Mutating a minibinder against the Rho-GAP domain of Rho GTPase-activating protein 35

The target was the Rho-GAP domain of mouse Rho GTPase-activating protein 35.

Target sequence: VPLTTVVTPEKPIPIFIERCIEYIEATGLSTEGIYRVSGNKSEMESLQRQFDQDHNLDLAEKDFTVNTVAGAMKSFFSELPDPLVPYSMQIDLVEAHKINDREQKLHALKEVLKKFPKENHEVFKYVISHLNKVSHNNKVNLMTSENLSICFWPTLMRPDFSSMDALTATRSYQTIIELFIQQCPFFF

Starting minibinder sequence: GREALKRRMAELVEQVAALLRKRGDNEDADKWVRVGRIARSFSADNIRDIVRALEGELALLRRLQ

Backbone model:
């Protein structure tokens, strides 16, 4: 379903995403390889079905592993009709990233974020802020901002490699997501 | 499976990096080599996504030849 059907101005984060991230931040930040290691697929499907039946599902009480919750949360973004980072914004981000001066580059990227549709911006901010927290536990979980960006850039951007615009942008996507995670306090 | 995806990814990284180096784009070539090295430990779904990105990059680079 489109992102706009699962958020409102009063509840800007989809309830499923909010519950997954709250659970992971409460119990899973020390999990080695979180987001890199696959959750059990059957368990992920069961989680999705149970959540669809009861949006008040308590993830802690149901014995879902952290990797299952992480995998299910990531799948939500993969299954959006359009990527969380809209295609038009991807082009603008790549142009901003071409700026050589680091300070000017960061400011240009921040200006592109201001152009995001509000719904996308709120969810992107929430996810990137979460990934920043995960990266701060990297001594234990072994997930640096680089590792997390490699896990997430295809999911969050989903470039259309059949188009010339997407082809010209591909080189920068991982690095752009890495910068957002690494420099999260500056951007949000 | 996952092992076939890893082999495909390694083949694509080699081809993409070689074409980038021919163009003088050594930083981009090094980046793809590093991505491929790190991603060997990732899930099949992640590797598949990276394979798709590499295939797009390869198609672009071949058009620029």

Nothing was measured in a lab: every structure and every outcome here is a computer prediction.

The first variant made the mutation N46->G in the binder's third helix, and was predicted to show a large loss in affinity relative to the starting design. N46 had only grazed target Y35, K74, I150 and C151, yet with glycine there the binder could not be placed reliably. Those light contacts hardly explain the loss, though glycine's flexibility may have loosened the helix. The starting sequence remained the working design, the best so far and the base for the next variant.

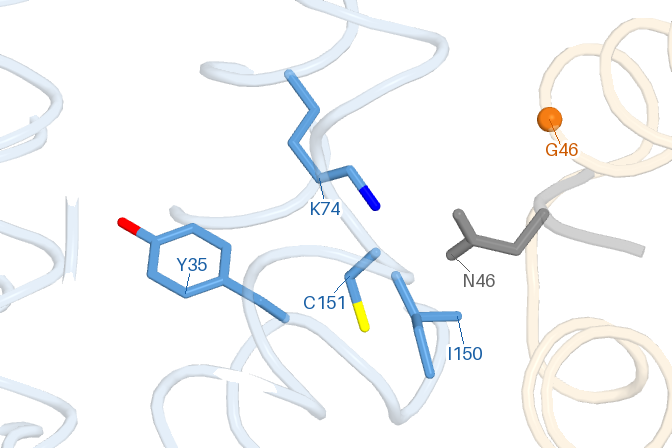
N46->G beside target Y35, K74, I150 and C151, with the old side chain in gray, the new residue in orange and target residues in blue. In every panel, a dashed line is a polar contact in that particular model; the text goes by what most predictions agree on, which may be fewer bonds.

Following R34->E in helix 2 and L60->V in helix 3, the binder was expected to bind far less tightly. R34 had formed a salt bridge with target E146, while L60 had rested against target M164, L167 and T168. The variant had no dependable binding position and was dropped. Putting an acid beside an acid is a plausible cause, but the shorter valine could also have contributed.

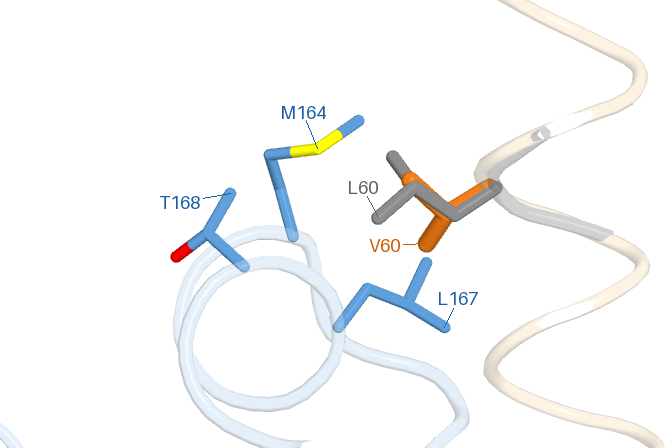
L60->V near target M164, L167 and T168, with the variant laid onto the earlier design's pose.

N46->S probably made a much worse binder, according to the prediction, and was discarded. The faint contacts with target Y35, K74, I150 and C151 again gave way to an uncertain placement. Since serine fared as poorly as glycine, flexibility alone seems an insufficient explanation, and the reach or hydrogen bonding of asparagine's amide may matter.

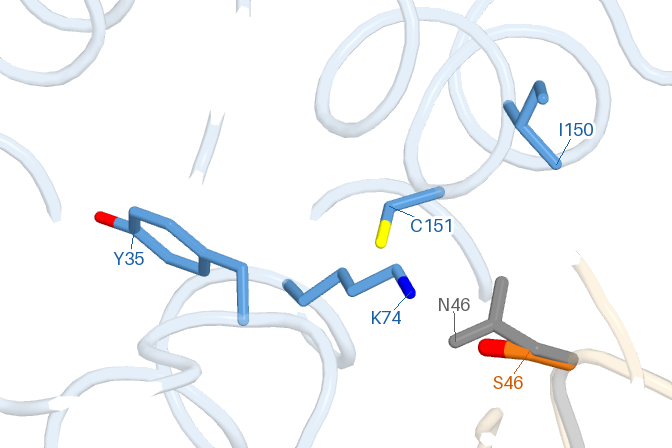
N46->S overlaid on the earlier design's pose, beside target Y35, K74, I150 and C151.

After W32->L in helix 2, F42->M in the following loop and R52->E in helix 3, computed affinity fell far below that of the working design. W32 had lain against target W153 and T170, F42 had nestled among target R36, I150 and C151, and R52 had just brushed target F161. No convincing complex emerged, and the set was rejected. Losing two aromatic rings may have removed important packing, though the mutations cannot be judged separately.

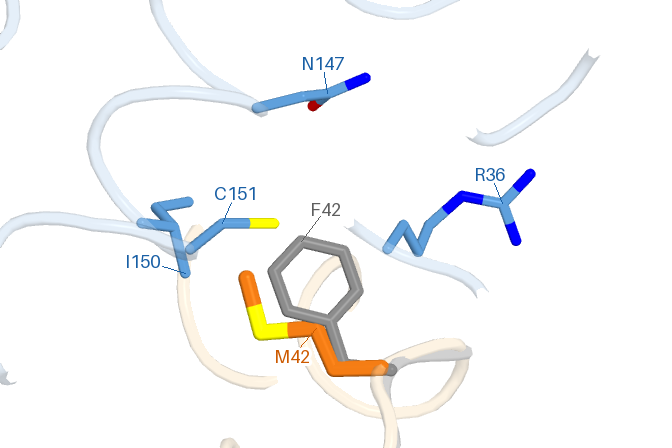
F42->M overlaid on the earlier design's pose, with target R36, N147, I150 and C151.

With E57->L in helix 3, the binder was predicted to hold the target more tightly. The position gave up a salt bridge with target R171 and settled against target L167, while binder L64 gained contact with target M164. This face of the helix apparently profited more from nonpolar packing than from a charge pair. The variant became the working design.

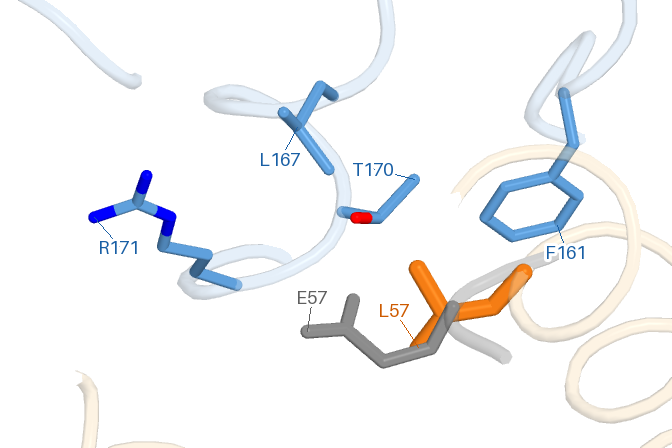
E57->L among target F161, L167, T170 and R171.

I38->W, in helix 2, was modelled as a worse binder and was not kept. Isoleucine had touched target E146 and I150, whereas tryptophan reached target R36, M143, N147, I150 and C151. New hydrogen bonds appeared elsewhere, but binder S43 lost its backbone bond to target R36, binder V35 left target I150, and binder D45 approached the similarly charged target E79. The bulky ring seems to have forced a less favorable fit.

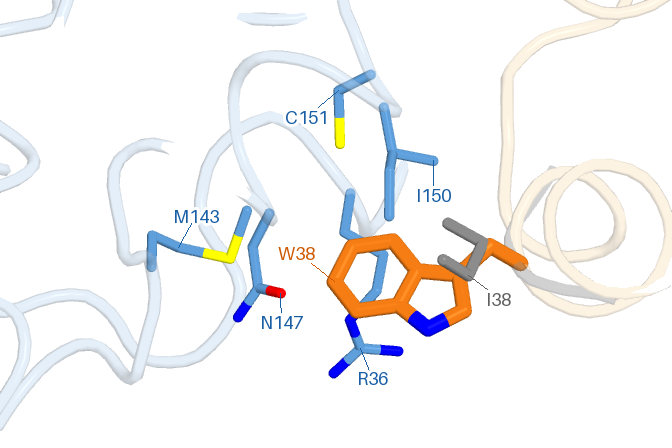
I38->W with target R36, M143, N147, I150 and C151, the old binder laid onto the new pose.

After R63->Q, near the end of helix 3, predicted affinity was about level with the working design. Arginine had only skimmed target F161 and S162, and glutamine made no lasting contact, suggesting a peripheral position. R63 stayed.

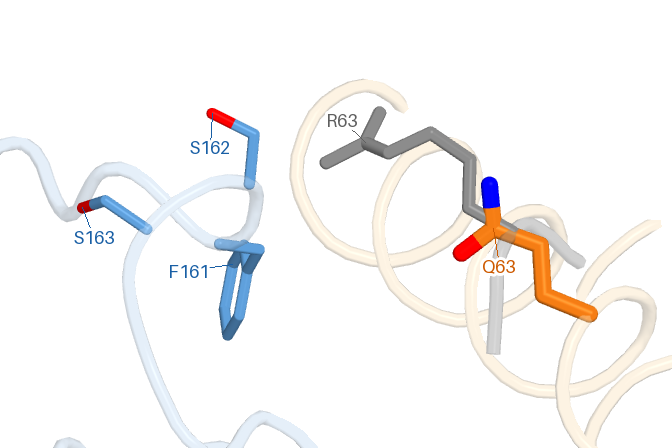
R63->Q near target F161, S162 and S163.

Following S43->L, in the loop between helices 2 and 3, the binder was expected to bind much more weakly. Leucine still touched target S38, but the backbone hydrogen bond to target R36 was gone. New links, including binder E27 to target R171 and binder K31 to target Q174, did not compensate. A small side chain may be what lets the two backbones meet, and S43 was retained.

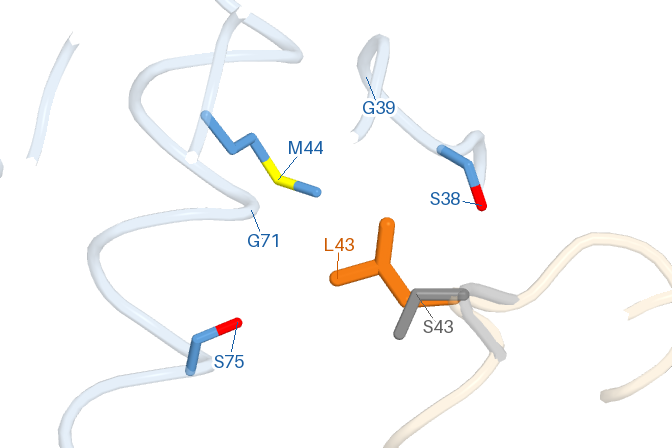
S43->L with target S38, G39, M44, G71 and S75, the old binder laid onto the new pose.

F42->D, in the same loop, gave a predicted worse binder and was set aside. Aspartate formed a salt bridge with target R36 but abandoned the ring's contacts with target N147, I150 and C151. Binder N46 gained hydrogen bonds to target Y35 and K74, while binder L60 left target M164. Covering the largely nonpolar patch was probably worth more than pairing with the nearby charge.

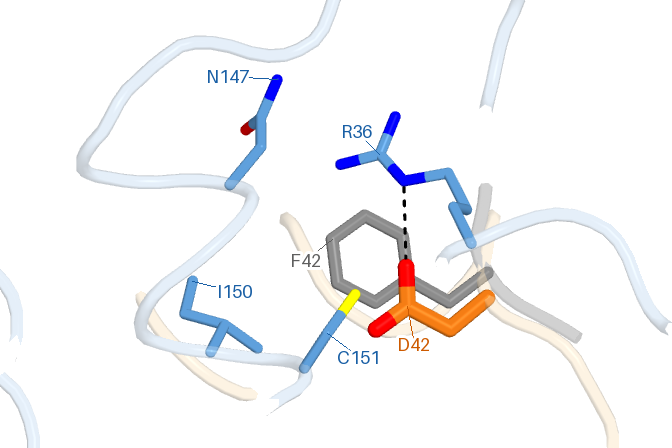
F42->D beside target R36, N147, I150 and C151.

After A53->P in helix 3, the binder showed a computed gain in affinity over the working design. Alanine had touched target F161, and proline reached target W153 as well. Binder N46 traded its contact with target C151 for hydrogen bonds to target K74 and the backbone of target Y35 and R36, while binder L60 lost target M164. Proline usually disrupts helices, but here its ring, or a small bend, may have improved the fit. It was carried forward.

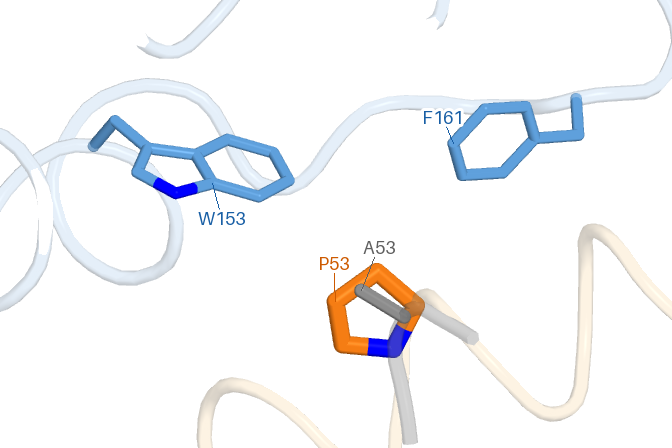
A53->P beside target W153 and F161.

With D28->N and I38->K in helix 2 and D45->S in helix 3, the binder was predicted to bind less tightly. N28 replaced a salt bridge to target R171 with hydrogen bonds to that residue's backbone and to target T170, and S45 lost a salt bridge to target K41. K38 added a salt bridge to target E146 and a hydrogen bond to target N147, but binder V35 slipped off target I150. The lost charge pairs or the disturbed packing could be responsible, and none of the mutations was kept.

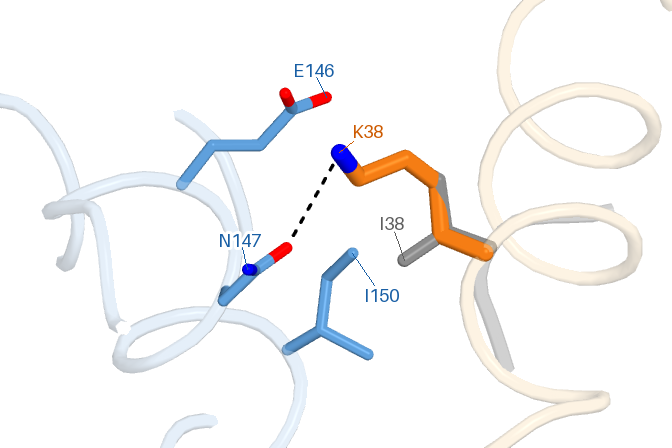
I38->K with target E146, N147 and I150.

V35->I and S41->G, both in helix 2, together made a predicted better binder and entered the working design. I35 kept valine's contact with target I150 and extended to target Q174, while position 41 only brushed target R36 before and after. Binder L60 gained target A166, and binder D49 lost a salt bridge to target K74. Fuller packing by isoleucine is an appealing explanation, but glycine might also have eased the turn into the loop.

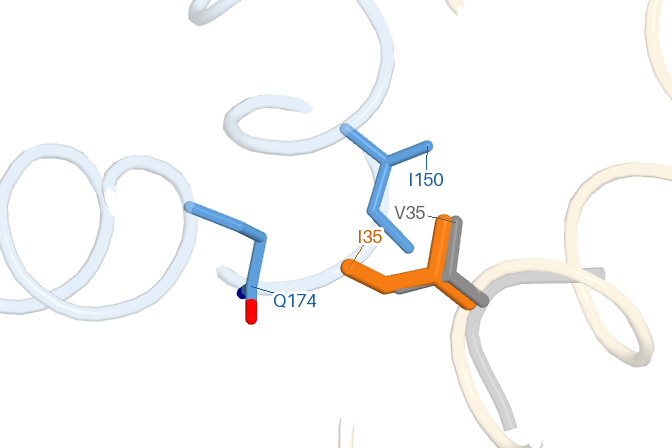
V35->I beside target I150 and Q174.

After D49->Y in helix 3, modelled affinity dropped relative to the working design, so D49 stayed. Aspartate had leaned on target P154. Tyrosine added target K74, S78 and T155, including a hydrogen bond to the serine, while binder F42 lost target N147. The contacts do not readily explain the decline, a reminder that touching more of the target need not help.

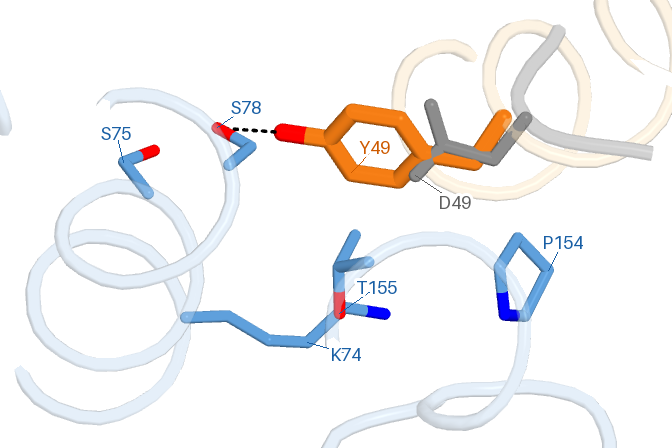
D49->Y among target K74, S75, S78, P154 and T155.

Following L57->S and L60->Y in helix 3, the binder was expected to grip the target less firmly. Both leucines had rested on target F161, with L60 also meeting target A166. S57 merely grazed target L167 and T170, while Y60 shifted to target S163, M164 and L167, hydrogen bonding to the methionine's backbone. Uncovering the target's F161 ring may have been the cost, and both leucines were retained.

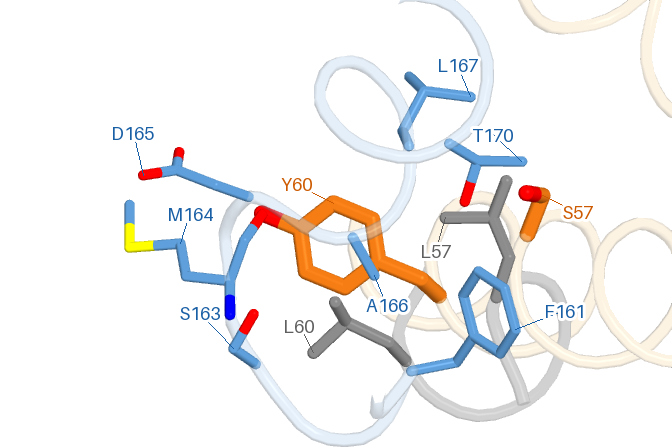
L60->Y and L57->S near target F161, S163, M164, A166, L167 and T170.

R23->Q in helix 1, K31->S in helix 2 and L64->F in helix 3 were computed to be a roughly neutral change, and were not adopted. Position 23 moved its faint contact from target L167 to T170, and position 64 moved from target L167 to A166, which binder L60 vacated. S31 lost lysine's hydrogen bonds to target Q174 and T175, but binder W32 gained target S172 and binder S43 gained a hydrogen bond to the backbone of target R36. Gains and losses may have cancelled.

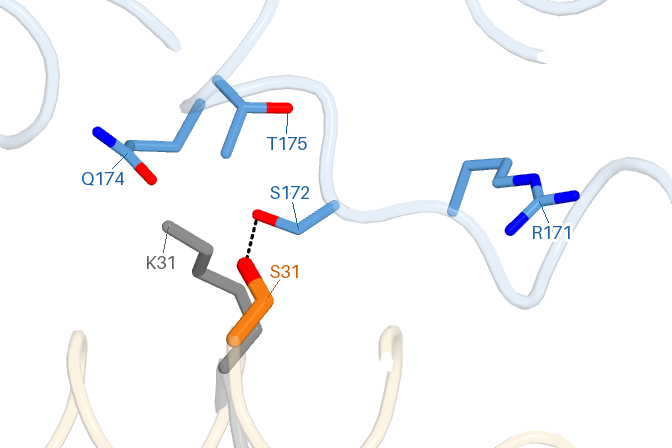
K31->S beside target R171, S172, Q174 and T175.

After D25->E, in the loop between helices 1 and 2, predicted affinity roughly matched that of the working design, which stayed unchanged. Neither acid held a steady contact with the target, and binder L60 parted from target A166 at little apparent cost.

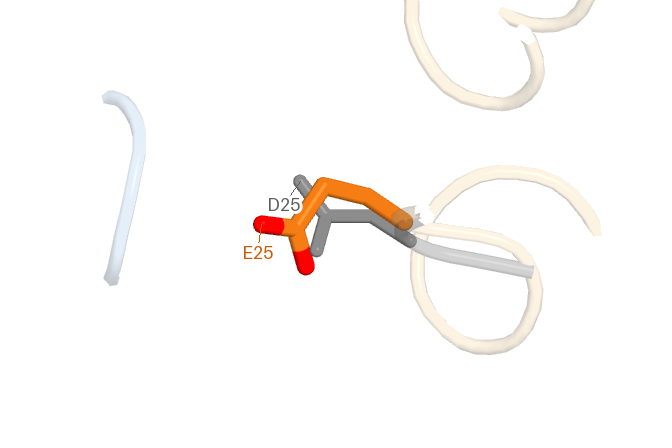
D25->E, with no target residue close enough to be drawn.

With D25->E joined by K31->R and W32->Y in helix 2, the binder was predicted to bind more tightly, and all three were kept. E25 now touched target T170. R31 added a salt bridge to target E146 while staying in contact with target S172, Q174 and T175. Y32 exchanged tryptophan's contact with target W153 for one with target S172 and a hydrogen bond to the backbone of target R171. Binder I35 picked up target W153 and binder D49 regained target K74, although binder P53 lost its packing and binder L60 left target A166. Because D25->E alone was neutral, the gain probably required at least one of the other two mutations.

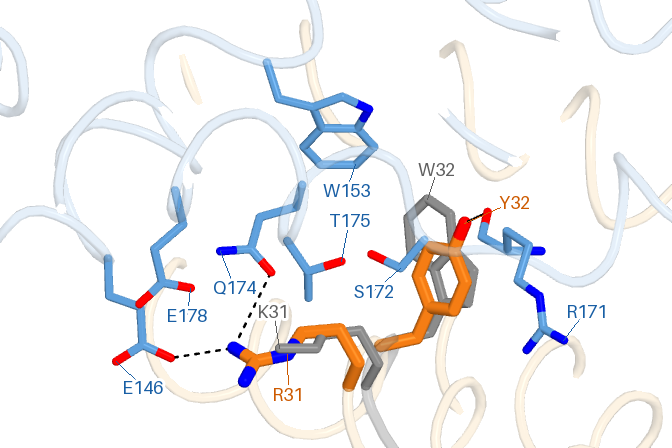
K31->R and W32->Y with target E146, W153, R171, S172, Q174 and T175.

That variant was the best overall, with a confidently modelled interface and far better predicted binding than the start. It carried D25->E, K31->R, W32->Y, V35->I, S41->G, A53->P and E57->L.

Final sequence: GREALKRRMAELVEQVAALLRKRGENEDADRYVRIGRIARGFSADNIRDIVRPLEGLLALLRRLQ

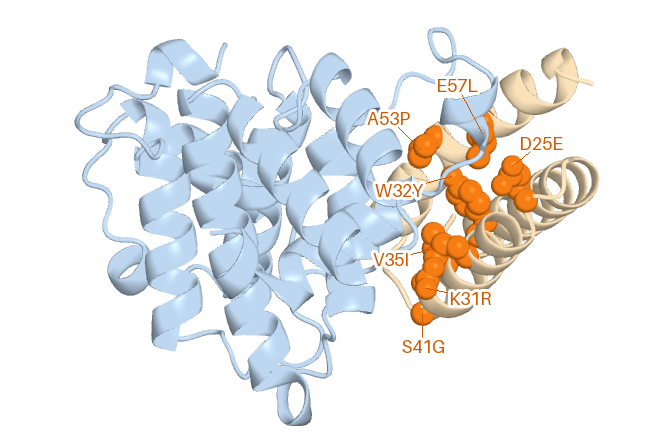
The whole final complex, with the target in pale blue, the binder in pale orange and side chains that differ from the start as orange spheres.

Against this target, the predictions favor a hydrophobic center of well-fitted side chains. Binder I35, I38 and the aromatic F42 gathered around target I150, binder I35 and I50 met target W153, and leucines at binder positions 57 and 60 covered target F161 and A169. Proline was favored at binder position 53, although its direct contacts did not persist.

Around that center, the predictions favor specific polar partners: a small serine at binder position 43 and asparagine at 46 to engage the target backbone around R36, aspartates at 28 and 49 facing target R171 and K74, and arginines at 31 and 34 facing target E146. Tyrosine at binder position 32 added a bond to the target backbone, though the evidence for it, as for positions 28, 31, 34, 35 and 60, came from combined mutations. The predictions argue against shrinking binder N46, putting an acid at 42, or adding bulk at 38, 43 or 49, even when the change brings new contacts.